How can a small helical protein grip a surface where carboxylates lie beside exposed aromatic and aliphatic side chains? Charged groups give up their water reluctantly, while oily groups benefit from being covered. This is the problem posed by the target, a polymerase nucleotidyl transferase domain-containing protein from a Candidatus Bathyarchaeota archaeon.

Target sequence: MPGGRWKMRRRCSGSWESRLRELLSGPNVEDLYEGLRGLLEELIARLSPVAVLVAGSLARGEFVRGMSDIDILILVREAPSDEERFSLASVGGVDVEMAIYGVDEVLMMAREGSFFILDALENGAVIYGRLPEGLRAFRRTGGTA

Starting minibinder, 63 residues: VSLRDRPGSLEELRARFYARVGREPTERELRRLDRRIRRHRLPYRASPGFEALFEAFIERVRR

The predicted pose of the binder on its target:
Amino acid sequence: MPGGRWKMRRRCSGSWESRLRELLSGPNVEDLYEGLRGLLEELIARLSPVAVLVAGSLARGEFVRGMSDIDILILVREAPSDEERFSLASVGGVDVEMAIYGVDEVLMMAREGSFFILDALENGAVIYGRLPEGLRAFRRTGGTA
Amino acid sequence: VSLRDRPGSLEELRARFYARVGREPTERELRRLDRRIRRHRLPYRASPGFEALFEAFIERVRR
């Protein structure tokens, strides 16, 4: 019985907390880790998302403390109610936008040329889960529509 | 340029903010709200998506 599903190498490489910490390893953002981890832990437990991406300037390596926001894209199987779609918080004086979209919504928005979505798919850091197959095409080529 | 991008649209956001918070928004607050509305391609008036984003923003400000 050499390896059940619980023995996968992915387990050794990759808690989402470790990926988040790596993303926040720079001196201008390292103090944000505990606050962001707490926000994301609650969302992951509640929503059981397909994937969570950090997008925007942080993911592109262009974050400027005092000017930039943190943008979080949360992918779920079925589109949320509109009342549950957005959450805003502050961590270390930095605004954090969390936006929840269904996988099919994101696919449609990408095909329609949404810059925010296309940038998130191409440049975003996937810290939890994995992008569905149909969305990964946007990540590697940056424009196979 | 659409009519919703004119100064009148920002005045409507100011009025909605005042009604909910009891003070004028700062210019920074207003610009951040405006940017997020545009980013998610939301109309500047009553729609389920606009109301959801606006409510999240108000909740953040009230903390």

The binder faces the site with helices 2 and 3 and the loop between them. Every mutation is made in the binder, and each variant is built from and compared with the incumbent, the best design so far. All complexes here are computed models, so the outcomes are predictions rather than measurements.

## Variant 1

Problem. R32L replaces a helix 2 arginine that forms salt bridges with target D69 and D95 and a hydrogen bond to the backbone of M67. Does this variant lose affinity?

Solution. Yes, predicted affinity falls, and the incumbent stays. L32 makes no lasting contact, which suggests that this acidic spot needs a positive partner.

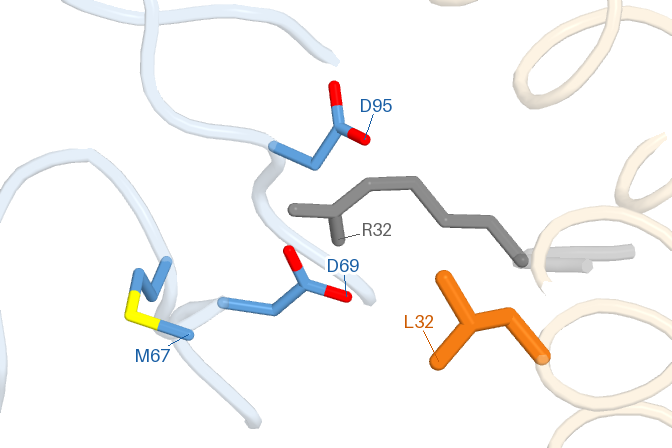
R32L near target M67, D69 and D95, with the old side chain gray, the new one orange and target residues blue. Here and below, any dashes link polar atoms that lie close in one sampled model; the discussion ignores those that don't recur across predictions.

## Variant 2

Problem. On helix 2, R36 pairs with target D69 and E97. Binder H40 lies against target F86, E97, Y101 and F116, hydrogen bonding to E97 and Y101. Is the interaction likely to be reinforced by R36I with H40Q?

Solution. No, it is predicted to be severely undermined, and the pair is discarded. The model cannot place the binder reliably, and this variant alone cannot divide the blame.

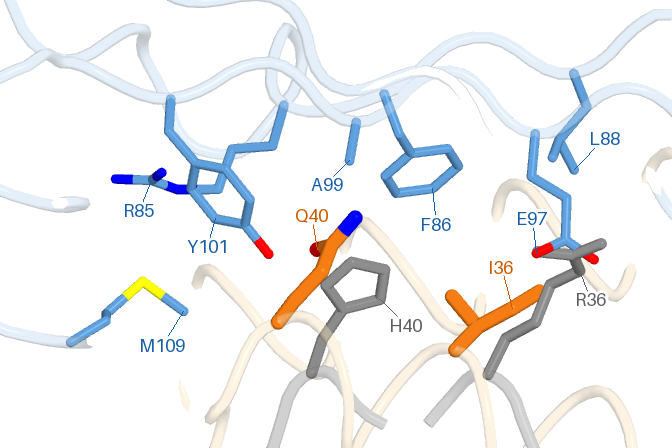
H40Q and R36I, with target residues including F86, E97 and Y101.

## Variant 3

Problem. Suppose H40I alone were introduced, replacing the histidine set among the target's aromatic rings. What would happen to binding?

Solution. It is predicted to weaken greatly, so H40 stays. No dependable pose emerges. A branched aliphatic side chain probably cannot replace a flat ring that both packs and forms hydrogen bonds.

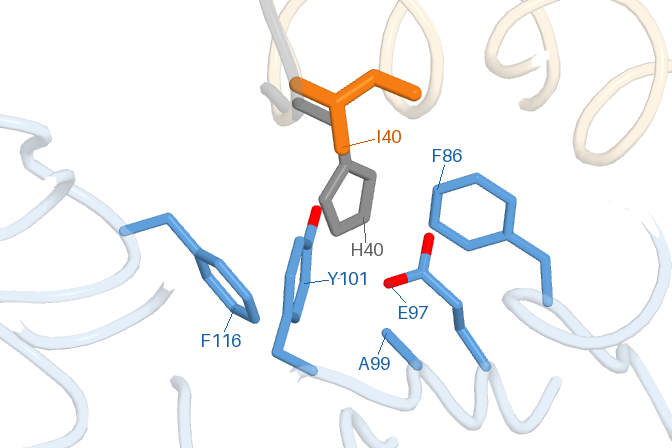
H40I laid onto the earlier design's pose, with target F86, E97, Y101 and F116.

## Variant 4

Problem. L53, on helix 3, rests against target F86. Does the L53E variant lose affinity?

Solution. Yes, the predicted loss is large, and L53 is retained. The binder's placement becomes uncertain. Burying a carboxylate against a phenyl ring, on an already acidic surface, is likely to be costly.

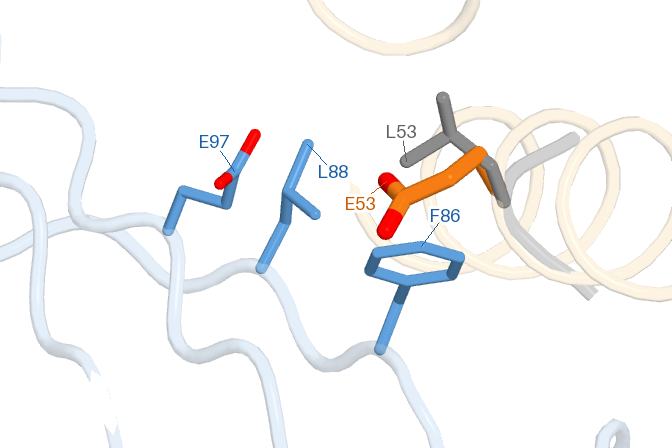
L53E superimposed on the earlier design's pose, with target F86, L88 and E97.

## Variant 5

Problem. R36 forms salt bridges with target D69 and E97 and also lies along E97. Is the interaction likely to be reinforced by R36I alone?

Solution. No, the modelled interaction is undermined, and the incumbent stands. Without a trustworthy pose, the cause is unclear. Isoleucine branches at its beta carbon, which may suit this helical position poorly.

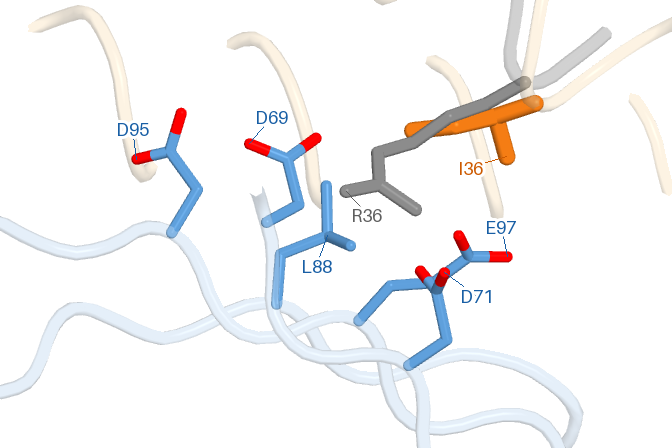
R36I near target D69, L88 and E97.

## Variant 6

Problem. A52, on helix 3, only grazes target D82, E83 and F86. Suppose A52M were introduced. What would happen to binding?

Solution. It is expected to weaken, so alanine stays. M52 packs against target E83 and F86, but binder F57 loses its contact with target L88. The added bulk may shift the helix.

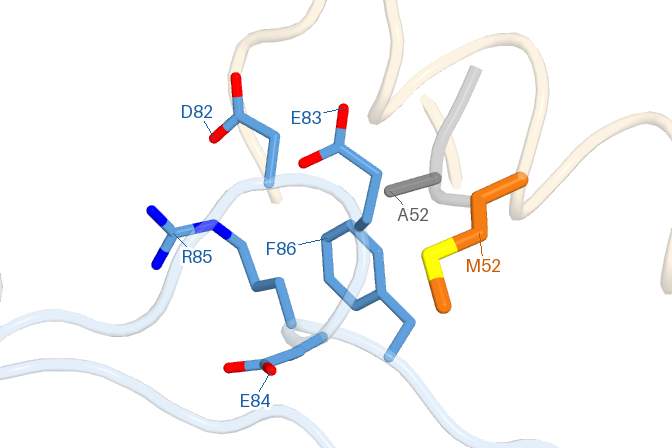
A52M beside target D82, E83 and F86.

## Variant 7

Problem. R36L puts leucine in place of the arginine paired with target D69 and E97. Does this variant lose affinity?

Solution. No, it gains predicted affinity and becomes the incumbent. L36 still packs against target E97, so the salt bridges here appear dispensable. Leucine branches farther from the backbone than isoleucine and favors helices more, which may explain why the isomers differ.

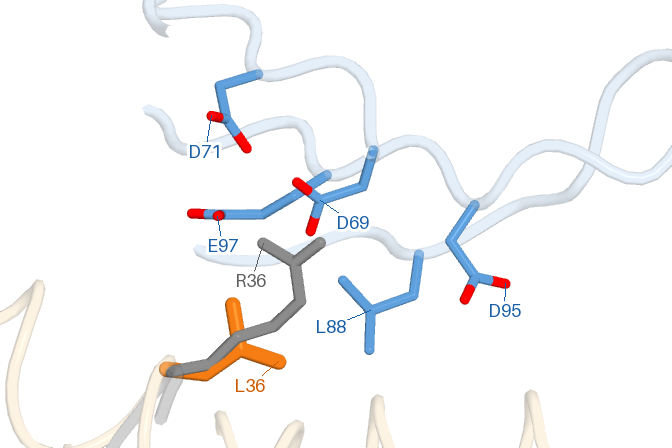
R36L near target D69, L88 and E97.

## Variant 8

Problem. G49, on helix 3, lightly brushes target D82 and F86. Is the interaction likely to be reinforced by G49A?

Solution. No, the prediction is weaker binding, and glycine remains. A49 makes the same marginal contacts, while binder L36 gains contact with target L88. These contacts do not explain the decline.

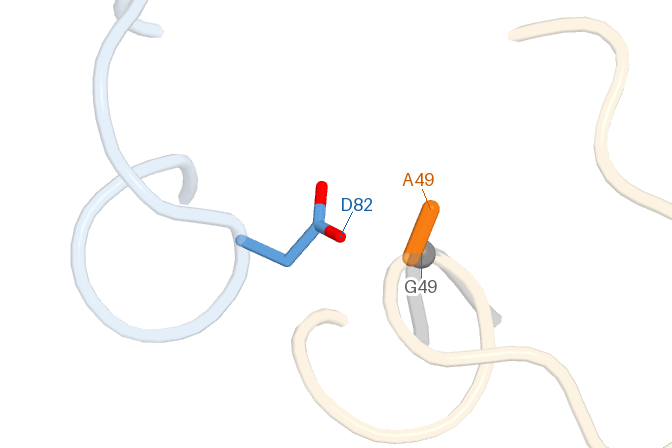
G49A beside target D82.

## Variant 9

Problem. V21, on helix 1, has no persistent target contact. R32 pairs with target D69 and D95 and leans on D95. Suppose V21M and R32K were introduced together. What would happen to binding?

Solution. It is predicted to improve, and both mutations are carried forward. K32 keeps both salt bridges, while M21 still does not engage the target. Lysine may fit better, or methionine may help the fold, but neither effect is isolated.

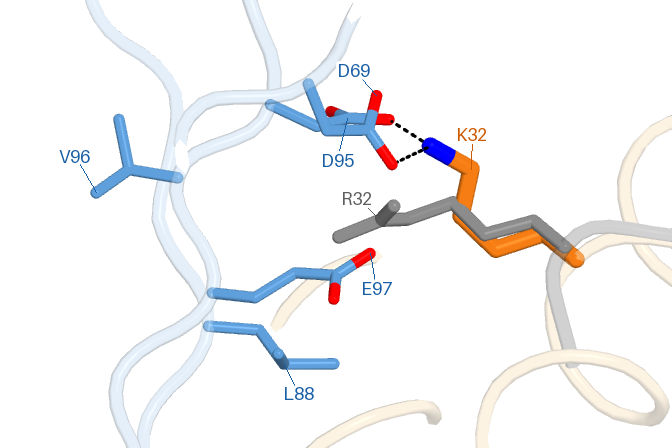
R32K near target D69, D95 and E97.

## Variant 10

Problem. K32 bridges target D69 and D95, and L53 meets target F86. Does the variant with K32E and L53V lose affinity?

Solution. Yes, computed affinity drops sharply, and neither mutation is kept. No reliable pose is found. Glutamate probably repels the aspartates, and valine may pack poorly, but their shares are unknown.

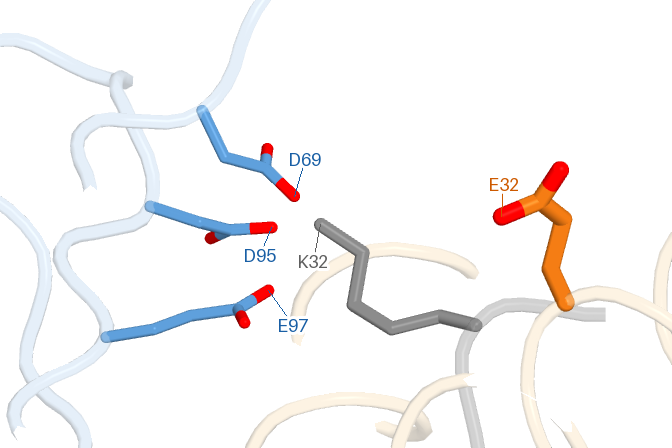
K32E near target D69, D95 and E97.

## Variant 11

Problem. L53Y exchanges the leucine against target F86 for an aromatic residue. Is the interaction likely to be reinforced?

Solution. No, it is greatly undermined in the model, so leucine stays. Y53 reaches target F86 and L88, but binder A56 loses its contact with F86. The larger ring may prop the helix away from the surface.

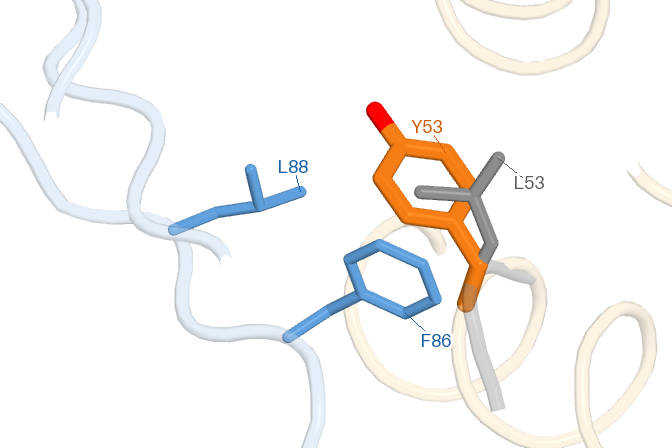
L53Y with target F86 and L88.

## Variant 12

Problem. In the incumbent, A52 sits against target D82 and F86. Farther along helix 3, R60 contacts target L88 and A89, hydrogen bonds to S90 and pairs with D95. Suppose A52V and R60M were introduced. What would happen to binding?

Solution. It is predicted to weaken greatly, and the incumbent holds. V52 touches target E83 and F86, M60 touches target L88 and D95, and binder A56 loses target F86. Both crowding and the loss of arginine's polar bonds may contribute.

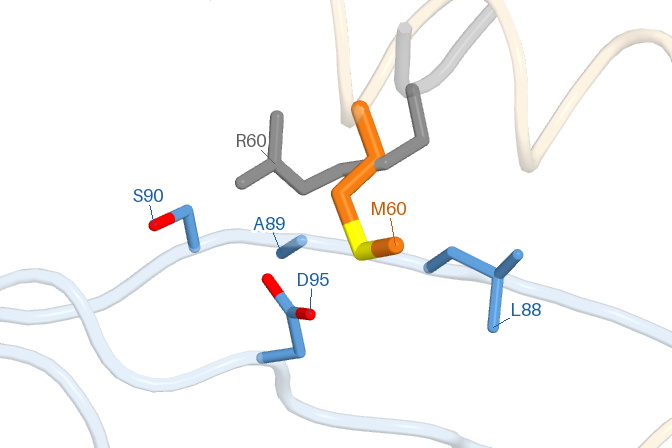
R60M with target L88, A89, S90 and D95.

## Variant 13

Problem. R41, in the loop after helix 2, hydrogen bonds to the backbone of target G113 and lies against S114. Does the R41L variant lose affinity?

Solution. Yes, a large loss is predicted, so R41 remains. L41 finds no steady partner. Binder K32 gains packing with target D95, but binder H40 and L42 lose theirs with target Y101 and F86, respectively. The arginine may anchor the loop and position its neighbors.

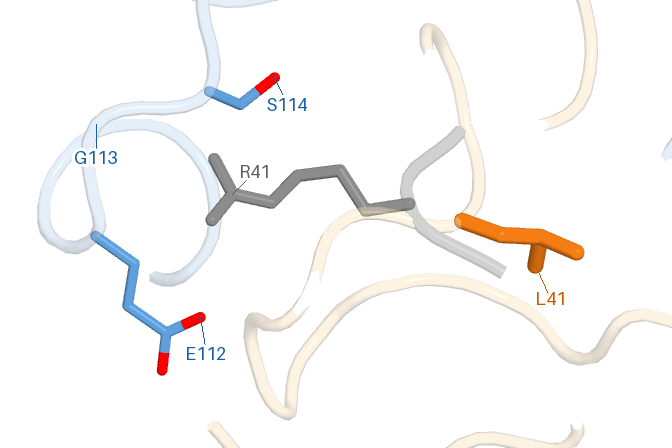
R41L near target E112, G113 and S114.

## Variant 14

Problem. R39, on helix 2, forms salt bridges with target D71 and E97 and rests on F116. Is the interaction likely to be reinforced by R39K?

Solution. Yes, reinforcement is predicted, and K39 joins the incumbent. Lysine keeps the same partners, so the contacts alone do not explain the gain. Its smaller charged tip may fit between the carboxylates more easily.

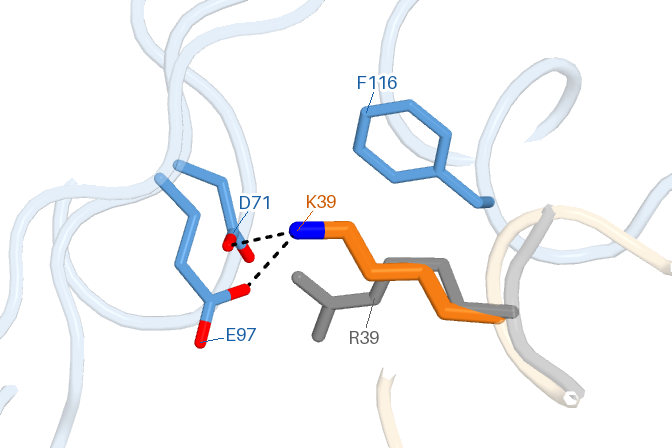
R39K with target D71, E97 and F116.

## Variant 15

Problem. Suppose A52G were introduced, removing the methyl group that meets target D82 and F86. What would happen to binding?

Solution. Little change is predicted, and the incumbent keeps alanine. G52 only skims those residues, suggesting that the methyl contributes little overall.

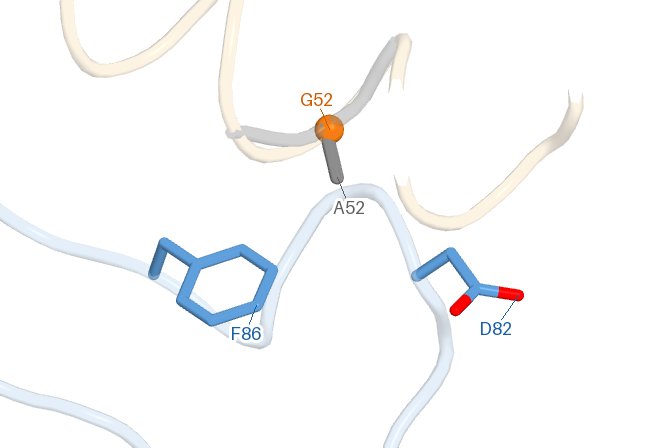
A52G beside target D82 and F86.

## Variant 16

Problem. E24 lies in the loop before helix 2, with no sustained target contact. Does the E24P variant lose affinity?

Solution. No, predicted affinity is roughly preserved, and the incumbent is unchanged. P24 also has no target partner, and the loop apparently tolerates its rigidity.

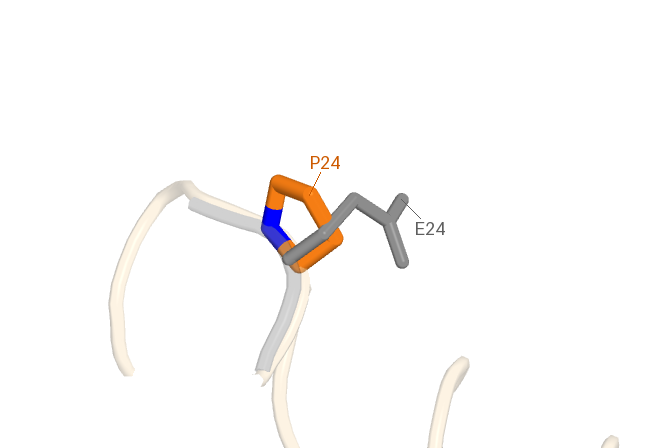
E24P, with no target residue close enough to be drawn.

## Variant 17

Problem. L53 and A56, a turn apart on helix 3, both contact target F86. Is the interaction likely to be reinforced by L53A with A56N?

Solution. No, modelled binding is far weaker, and both are dropped. A53 still touches target F86, and N56 meets target L88 and hydrogen bonds to its backbone. However, binder A52 loses target F86, and binder F57 loses target L88. Together, the mutations probably sacrifice more nonpolar packing than the new bond repays.

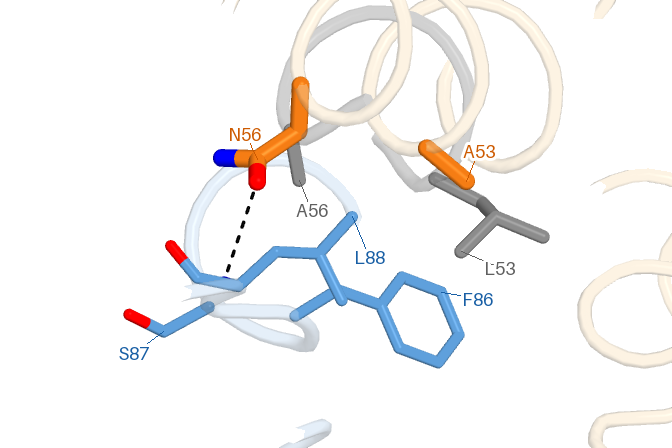
A56N and L53A with target F86, S87 and L88.

## Variant 18

Problem. P48, early in helix 3, rests against target D82, while the binder's terminal R63 scarcely reaches target A89. Suppose P48D and R63L were introduced. What would happen to binding?

Solution. It is expected to weaken, so neither is adopted. D48 stays against target D82, bringing like charges together, and L63 has no stable contact. Repulsion is a plausible cause, although R63L may contribute.

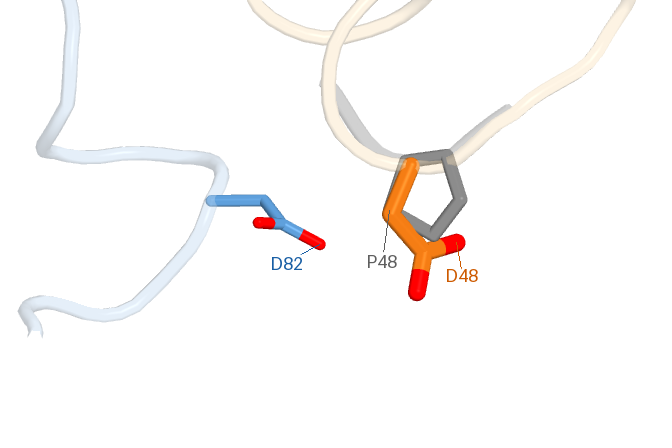
P48D beside target D82.

## Variant 19

Problem. A52Y places a phenol ring where alanine meets target D82 and F86. Does this variant lose affinity?

Solution. Yes, predicted affinity declines, and alanine stays. Y52 contacts target D82 and E83 but not F86, which binder A56 also loses. As with methionine, extra bulk seems to disturb packing farther along the helix.

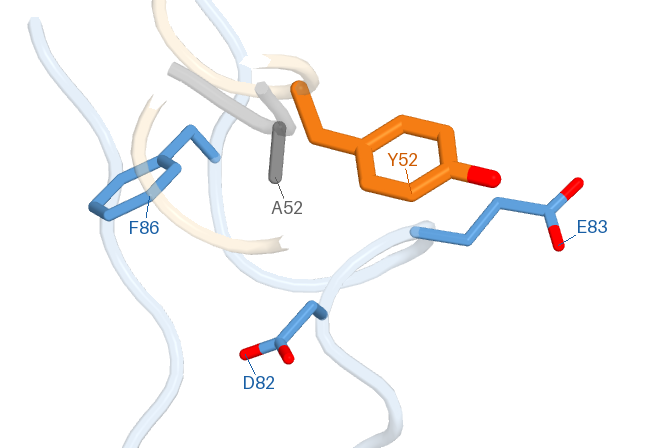
A52Y with target D82, E83 and F86.

## The resulting design

The best design carries V21M, R32K, R36L and R39K. It is predicted to bind far better than the starting design, and its interface is modelled with confidence.

Final sequence: VSLRDRPGSLEELRARFYARMGREPTERELRKLDRLIRKHRLPYRASPGFEALFEAFIERVRR

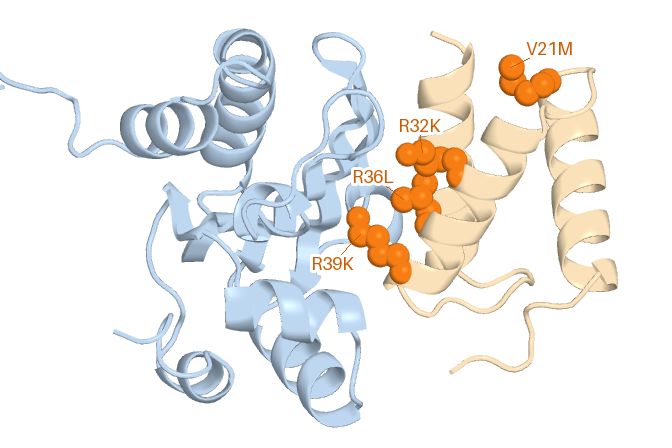
The whole final complex, with the target pale blue, the binder pale orange and side chains that differ from the start as orange spheres.

## What this target wants

On helix 2, the predictions favor positive side chains facing the target's acids: K32 with target D69 and D95, R35 with target D69 and E97, and K39 with target D71 and E97. Position 36 is the exception, preferring leucine to arginine, and either to isoleucine. Histidine is favored at binder position 40, among target F86, Y101 and F116, as is arginine at 41, beside target S114.

Around target F86, the models favor a close nonpolar fit from binder L42, A52, L53 and A56, with a small residue at 52 and leucine at 53. Binder F57 and R60 cover target L88, R60 also pairs with target D95, and binder P48 meets target D82. Binder positions 35, 42 and 57 are never varied, and 48, 56 and 60 change only in double mutants, so their preferences are less certain.

The predictions argue against removing the positive charge at 32, putting aliphatic residues at 40 or 41, enlarging 49 or 52, placing tyrosine or glutamate at 53, and, more tentatively, setting acids opposite the target's own. An added contact is often a poor trade when neighboring residues lose theirs.